Q: An arginine on a target loop faces an asparagine and two acidic side chains of a 93-residue minibinder. The target is a helix-turn-helix domain-containing protein from Negativicutes.

Target sequence: MKFTDVMTTKEAAAIWGRSQVGIKQLCTGLQGRPPRLIVDVECRKSGGTWLVTKAGMTRLYGEPEE

Starting binder: SLKELKEKKFKKEVSKLYEEYKKYFEKEIKKSKSKKERKKLKNQLNQVEDFAEIVREEPDEGIIEEFYKELEQKNNKKLIEFGKRVKAIKRAQ

Here is the predicted structure of the unmutated complex.
């Protein structure tokens, strides 16, 4: 029942209608700029891909539209 | 410094470009006749916004190209046009 709370950046991009590249940058940050998702709380890199939480995405973008 | 001046100019030009495309998408959203079409248009506007937001803060050619390739994969003429114009602004710097 908890798998719906964690997803890949590609899955989150589809759900929130956002850029996958943009979501990845929220996890990694940019040169000299901190990540906007809290690593190990709202996102984590796993097996070469970033995973993000529903809570993290909802905090930044609100609930996704149907 | 010259680099800081170029980055400030890039930020200003991309902001103007973003406002142009924001107005376009907002107009199309108002014209749309279905909830599904409005959601699609809102998602496209969000992708334009995400691109503009990141590259204004970090006008790196690698980042710009990564976003452009994502927009190109959407196979939407308006999104591709926006991406090309961002690349053109960077190239003119």
């Amino acid at each position: 029942m908890k798998f719906t709370d964690v997803m890949t950046t590609k899955e989150a991009a589809a759900i929130w209608g956002r850029s996958q590249v943009g979501i990845k940058q929220l996890c990694t940050g940019l040169q000299g700029r901190p990540p906007r998702l809290i690593v190990d709380v709202e996102c984590r890199k796993s097996g070469g891909t970033w995973l993000v939480t529903k809570a993290g995405m909802t905090r930044l973008y609100g609930e996704p539209e149907e | 410094s010259l680099k800081e001046l170029k980055e400030k100019k890039f930020k200003k030009e991309v902001s103007k470009l973003y406002e142009e495309y924001k107005k376009y998408f907002e107009k199309e959203i108002k014209k749309s006749k279905s909830k599904k079409e409005r959601k699609k248009l809102k998602n496209q506007l969000n992708q334009v916004e995400d691109f503009a937001e990141i590259v204004r803060e970090e006008p790196d050619e690698g980042i710009i190209e990564e976003f452009y390739k994502e927009l190109e994969q959407k196979n939407n003429k308006k999104l591709i046009e926006f991406g090309k114009r961002v690349k053109a602004i960077k190239r003119a710097q």

How do they fit together?

A: The structures and binding effects described here are all predictions, with no measurement behind them. That arginine is the target's Arg18, met by Asn46, Glu49 and Asp50 on binder helix 2. Binder helix 3 lies against target Ser19 through Gly22. Each design is compared with the parent sequence, meaning the best so far.

Q: What do Q47H and E58D do?

A: Predicted binding is improved. On helix 2, Gln47 only grazes the target, whereas His47 rests against target Arg18 and Ser19 and hydrogen-bonds to the arginine's backbone. In the following binder loop, shortening Glu58 to aspartate shifts its contact from target Leu30 to Gln31. Either change could be responsible, and both enter the parent sequence.

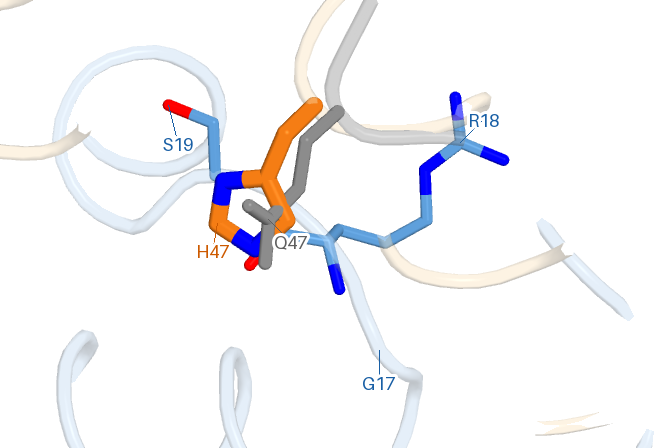
Q47H beside target Gly17, Arg18 and Ser19, with the old side chain gray, the new one orange and target residues blue. Here and below, any dashes link polar atoms that lie close in one sampled model; only those that persist from model to model count as bonds in the text.

Q: What about N46S with E66K?

A: This design is expected to be a much weaker binder. The shorter Ser46 loses the asparagine's hydrogen bonds to target Gly17 and Arg18. On helix 3, Lys66 replaces a salt bridge to target Lys24 with a pairing of positive charges. Both plausibly hurt.

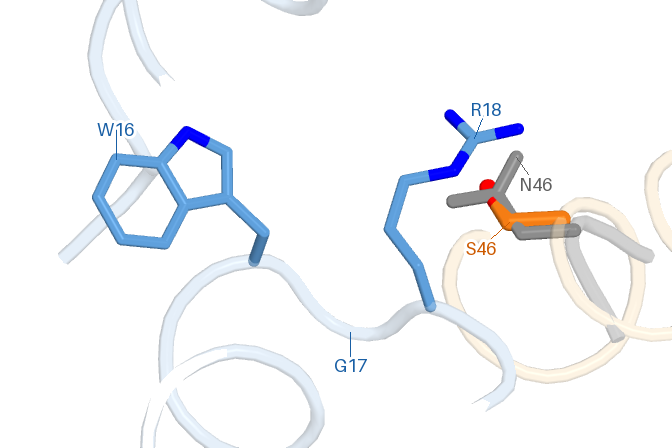
N46S near target Trp16, Gly17 and Arg18.

Q: And H47M with E49G?

A: Predicted binding is essentially unchanged, so the parent sequence stays. Met47 scarcely reaches the target loop, Gly49 gives up a salt bridge to target Arg18, and binder Asn46 loses its hydrogen bond to that arginine. The contacts don't explain why these losses cost so little.

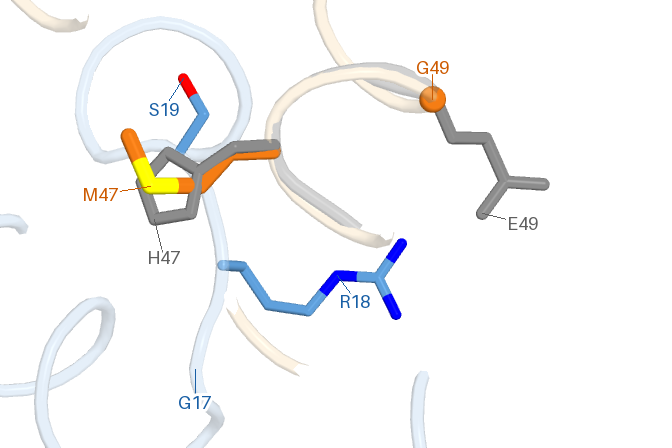
H47M and E49G opposite target Gly17, Arg18 and Ser19.

Q: How do K39Y and E66F fare?

A: Predicted binding is sharply reduced, and the binder cannot be placed reliably. In the parent sequence, Lys39 on helix 2 hydrogen-bonds to the backbone of target Glu65 and Glu66, while the binder's own Glu66 touches target Val21. Bulky rings may suit one or both spots poorly.

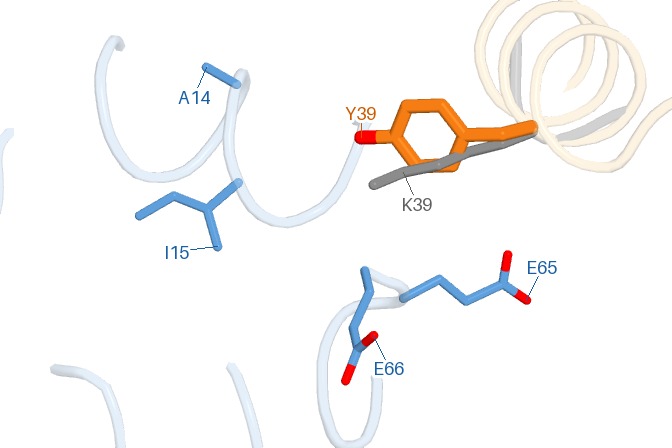
K39Y laid onto the parent's pose, near target Ala14, Ile15, Glu65 and Glu66.

Q: What happens with Q44D and I63L?

A: A stronger binder is expected, and both changes are carried forward. Position 44 on helix 2 has no lasting target contact either way. On helix 3, Leu63 reaches target Gln25, where Ile63 has no stable partner, and binder Ile54 gains contact with target Gly22. Leucine branches farther from the backbone and may fit better, though Asp44 could contribute indirectly.

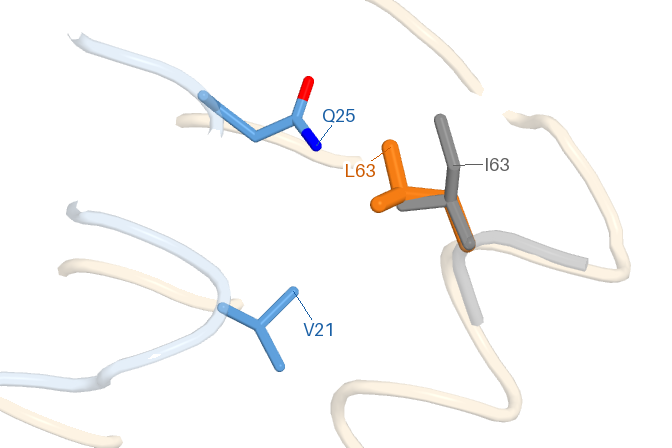
I63L beside target Val21 and Gln25.

Q: Suppose L45Y, E66K, F67I and E70L come together?

A: Predicted binding is greatly reduced, with no dependable bound arrangement. Binder Leu45 lies outside the interface, but the other three positions surround target Val21 in the parent sequence. Glu70 also hydrogen-bonds to target Ser19 and the backbone of Gln20. Leucine's side chain cannot do that, which is one possible cause among several.

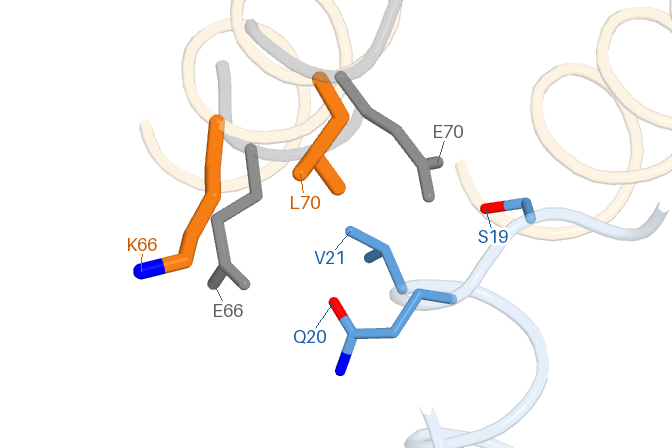
E70L and E66K overlaid on the parent's pose, with target Ser19, Gln20 and Val21.

Q: What of P59K, L63I, E66D and F67W?

A: The design is expected to bind far more weakly. Binder Phe67 sits against target Val21 and Gly22, whereas the larger Trp67 only skims the surface, and binder Ile54 loses target Gly22 and Leu30. Asp66 still touches target Val21, and Lys59 in the loop brushes target Gln31. Although Ile63 spreads its contacts and binder Glu53 gains salt bridges, disturbed packing may outweigh those gains.

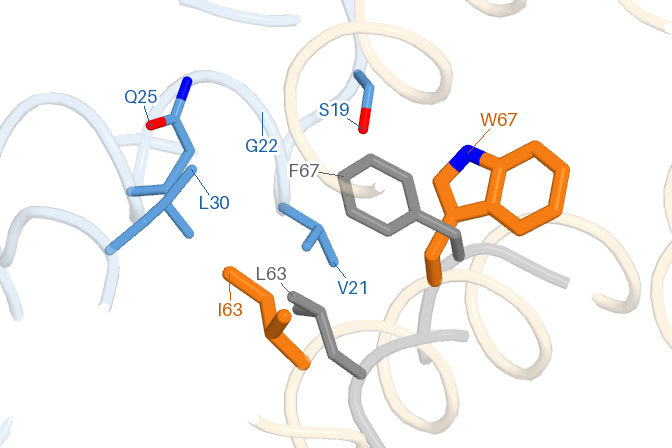
L63I and F67W with target Ser19, Val21, Gly22, Gln25 and Leu30.

Q: Do K35R and N46E make a difference?

A: Predicted binding is much reduced, and the binder's position becomes uncertain. Lys35 on helix 2 has no regular contact to lose, so suspicion falls on position 46, without proof. Asparagine can donate a hydrogen bond to the backbone of target Gly17; glutamate's side chain cannot, however attractive its charge looks beside target Arg18.

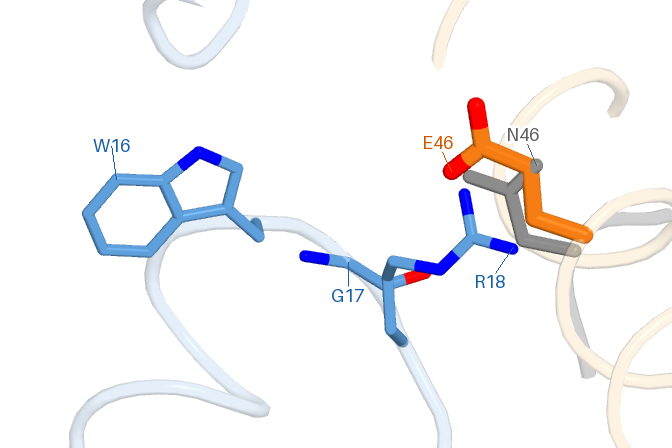
N46E near target Trp16, Gly17 and Arg18.

Q: And two tryptophans, N46W and D50W?

A: A far weaker binder is expected, with no trustworthy placement. Besides the hydrogen bonds of Asn46, the design gives up Asp50, which forms a salt bridge with target Arg18 and hydrogen-bonds to the backbone of Ser19. Large rings probably cannot reproduce this close polar fit.

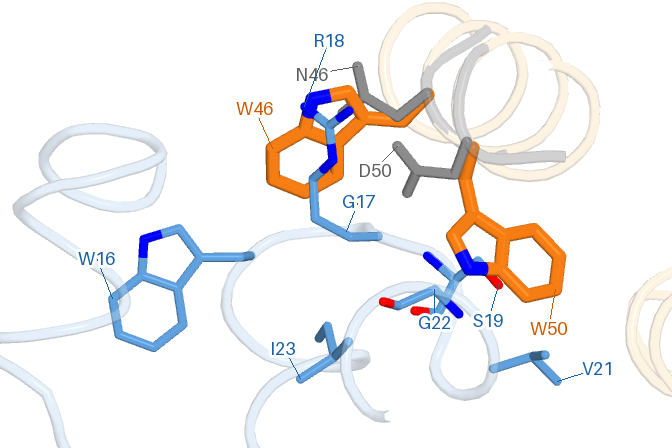
N46W and D50W laid onto the parent's pose, around target Gly17, Arg18 and Ser19.

Q: What comes of E7K, H47F, D50E and D58T?

A: Predicted binding is heavily reduced. Glu50 keeps the aspartate's polar links, yet binder Asn46 and Glu49 both lose hold of target Arg18, and Phe47 touches only target Ser19. Thr58 hydrogen-bonds to the backbone of target Gln31, while position 7 on helix 1 stays out of contact. The longer acid or the new ring may unsettle the group around the arginine.

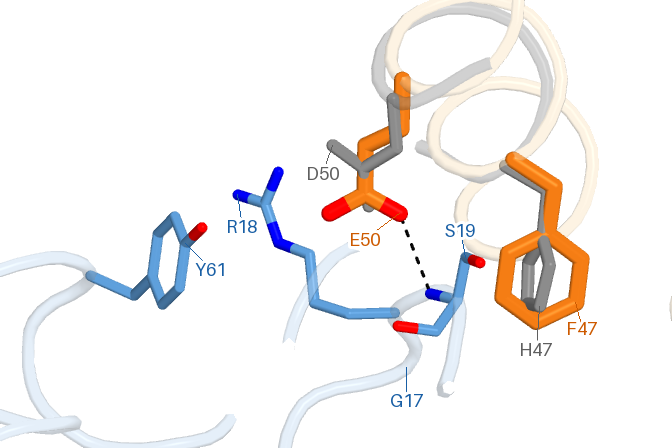
D50E and H47F with target Gly17, Arg18, Ser19 and Tyr61.

Q: How about E7Q, D50A, I54V and E57R?

A: This is expected to be a much weaker binder, and no clear complex emerges. Alanine removes the Asp50 carboxylate, and valine trims a side chain lying against target Gly22, Gln25 and Leu30. Arg57 reverses the charge that pairs with target Arg33. Any of these three could matter; position 7, away from the contacts, seems less likely.

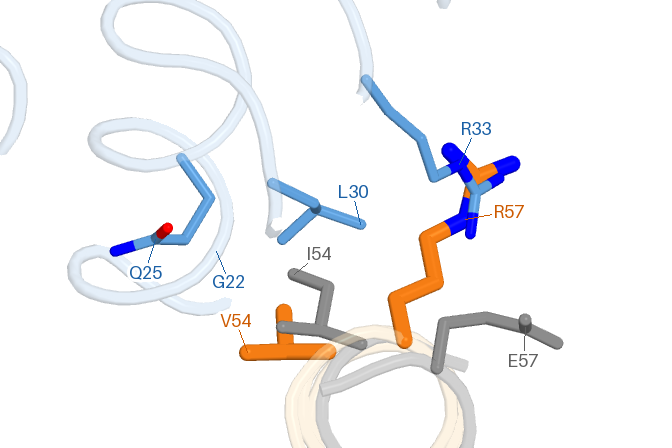
E57R and I54V superimposed on the parent's pose, with target Gly22, Gln25, Leu30 and Arg33.

Q: What is the effect of E49K, I54T, R56M and E66S?

A: Predicted binding is improved, and all four join the parent sequence. Lys49 replaces a salt bridge with a like charge near target Arg18, and Thr54 keeps target Gln25 and Leu30 but loses Gly22. Ser66 still touches target Val21, and position 56 on helix 2 remains out of contact. Binder Asp58 gains target Leu30, but the contacts hardly account for the improvement.

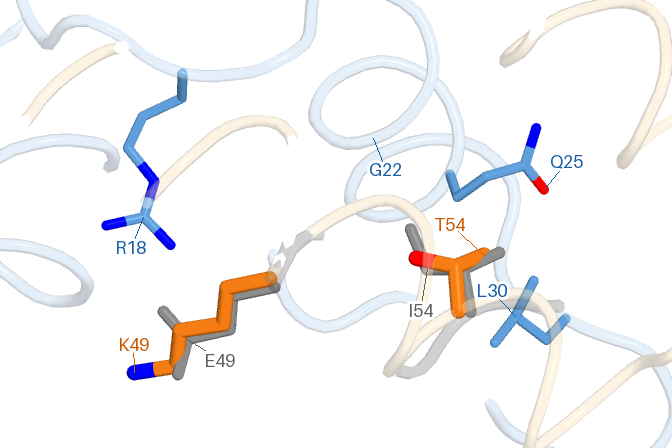
I54T and E49K with target Arg18, Gly22, Gln25 and Leu30.

Q: What do F67Y and E70I do?

A: They greatly reduce predicted binding and leave the binder's placement unresolved. Tyrosine adds a hydroxyl to a ring nestled against target Ser19, Val21 and Gly22. Isoleucine removes the carboxylate that bonds to target Ser19 and Gln20. Crowding, lost hydrogen bonds or both could be responsible.

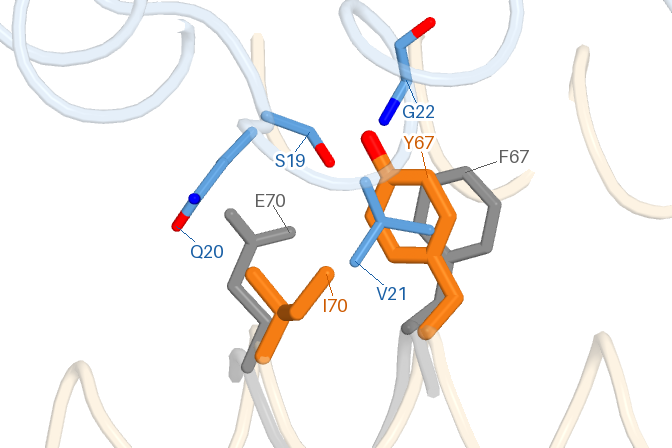
E70I and F67Y laid onto the parent's pose, along target Ser19 through Gly22.

Q: And H47N with F67I?

A: A far weaker binder is expected, without a reliable bound structure. In the parent sequence, His47 and Phe67 both meet target Ser19, from different helices. Since methionine at 47 is tolerated in an earlier design, losing the flat Phe67 ring is the likelier cause, although asparagine may carry its own cost.

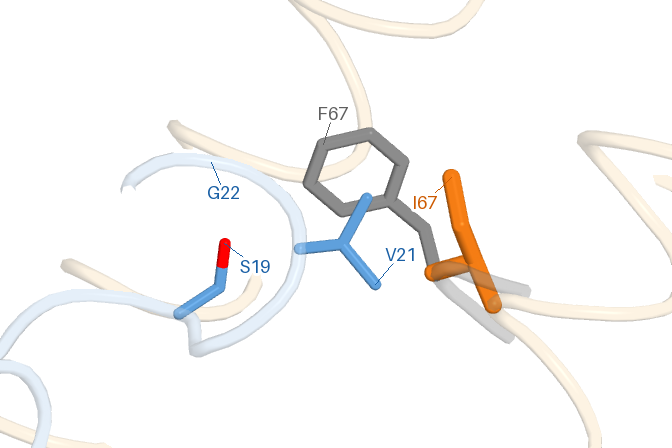
F67I beside target Ser19, Val21 and Gly22.

Q: How does K3R with K39A turn out?

A: Predicted binding is reduced. Position 3 on helix 1 loses only a faint touch on target Gln31. Ala39 loses the lysine's hydrogen bonds to the backbone of target Glu65 and Glu66, suggesting that this hold on the end of the target chain is useful.

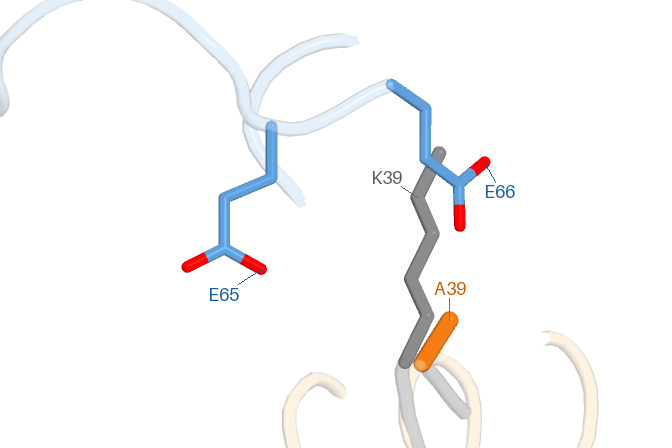
K39A opposite target Glu65 and Glu66.

Q: What about D50V and T54H?

A: The design is expected to bind much more weakly, and where it would sit is unclear. Valine cannot make the polar links of Asp50 to target Arg18 and Ser19, and histidine adds bulk beside target Gln25 and Leu30. The result fits the other replacements of Asp50, though none comes alone.

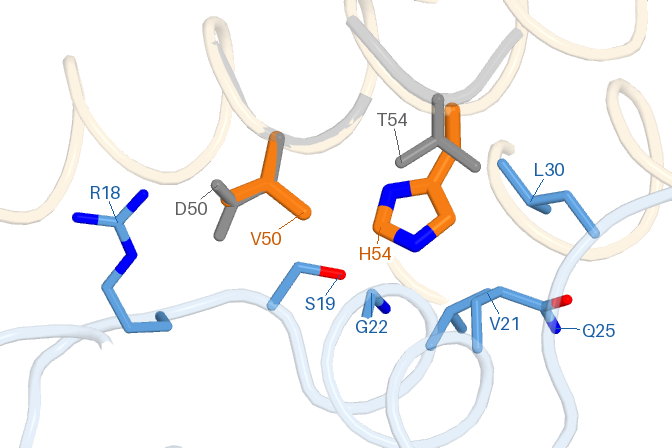
T54H and D50V overlaid on the parent's pose, near target Arg18, Ser19, Gln25 and Leu30.

Q: What happens with T54Y and L63N?

A: A weaker binder is expected. Tyr54 adds a hydrogen bond to the backbone of target Gly22, and Asn63 trades leucine's packing against target Gln25 for a hydrogen bond. Meanwhile binder His47, Ser66 and Phe67 lose contact with target Arg18, Val21 and Ser19, respectively. New hydrogen bonds must compete with water and may not repay the lost packing.

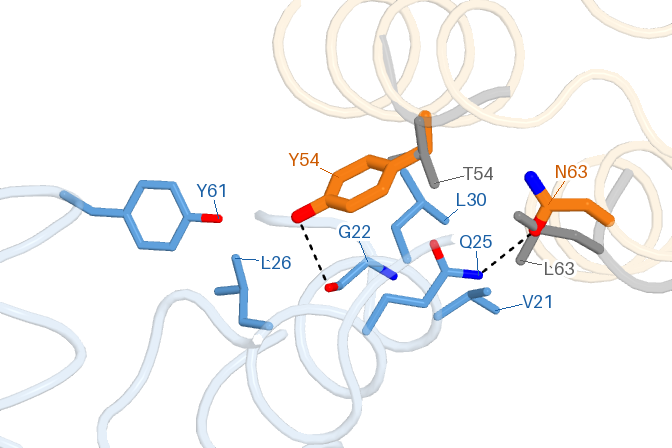
T54Y and L63N near target Val21, Gly22, Gln25 and Leu30.

Q: And D58Y with L63I?

A: Predicted binding is sharply reduced. Tyr58 touches target Leu30 and Gln31 just as aspartate does, while Ile63 only grazes target Gln25 and Leu30. That fits a preference for leucine at 63, but replacing the binder loop's small acid with a ring may also matter.

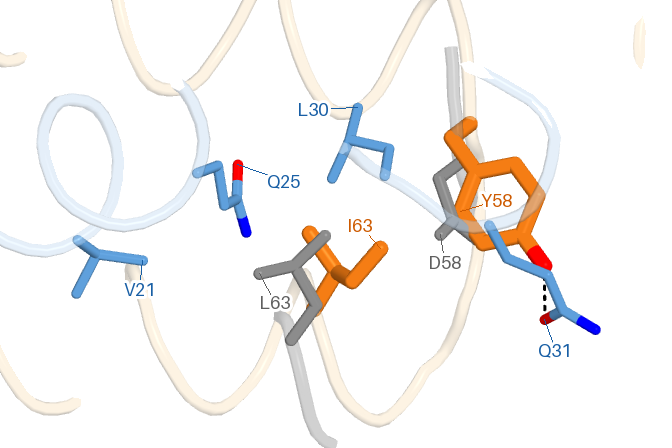
D58Y and L63I with target Val21, Gln25, Leu30 and Gln31.

Q: Which design is best overall?

A: The one carrying Q44D, Q47H, E49K, I54T, R56M, E58D, I63L and E66S. It is expected to be a far stronger binder than the starting design, and its interface is predicted with confidence.

Its sequence: SLKELKEKKFKKEVSKLYEEYKKYFEKEIKKSKSKKERKKLKNDLNHVKDFAETVMEDPDEGLIESFYKELEQKNNKKLIEFGKRVKAIKRAQ

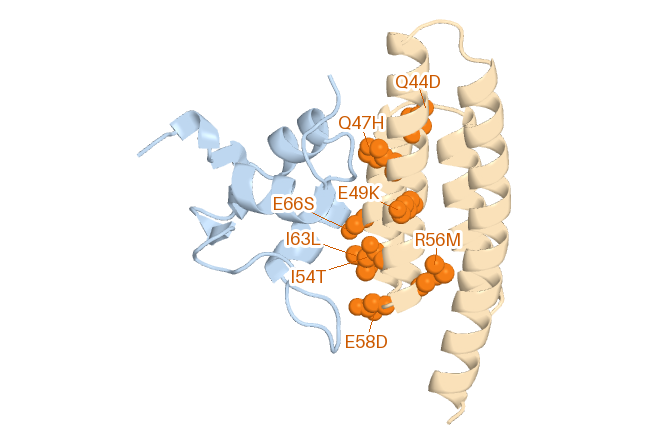
The whole final complex, with the target pale blue, the binder pale orange and side chains that differ from the start as orange spheres.

Q: So what does this target want from a binder?

A: Because the changes come in groups, individual preferences are inferences. The predictions favor compact polar side chains at target Arg18 and Ser19, namely binder Asn46 and Asp50, with His47 alongside as a more replaceable partner. On helix 3, they favor the plain ring of Phe67 against target Val21 and Gly22, and Glu70 to accept hydrogen bonds from target Ser19 and Gln20.

Farther out, they favor binder Leu63 against target Gln25, modest side chains such as Thr54 and Asp58 by target Leu30, and Lys39 reaching the target's terminal backbone. Binder Glu57 keeps a salt bridge to target Arg33, but binder positions 49 and 66 need not be acidic.

The predictions argue against replacing binder Asn46, Asp50, Phe67 or Glu70, against rings at 54 or 58, and against adding hydrogen bonds or salt bridges at the expense of existing packing.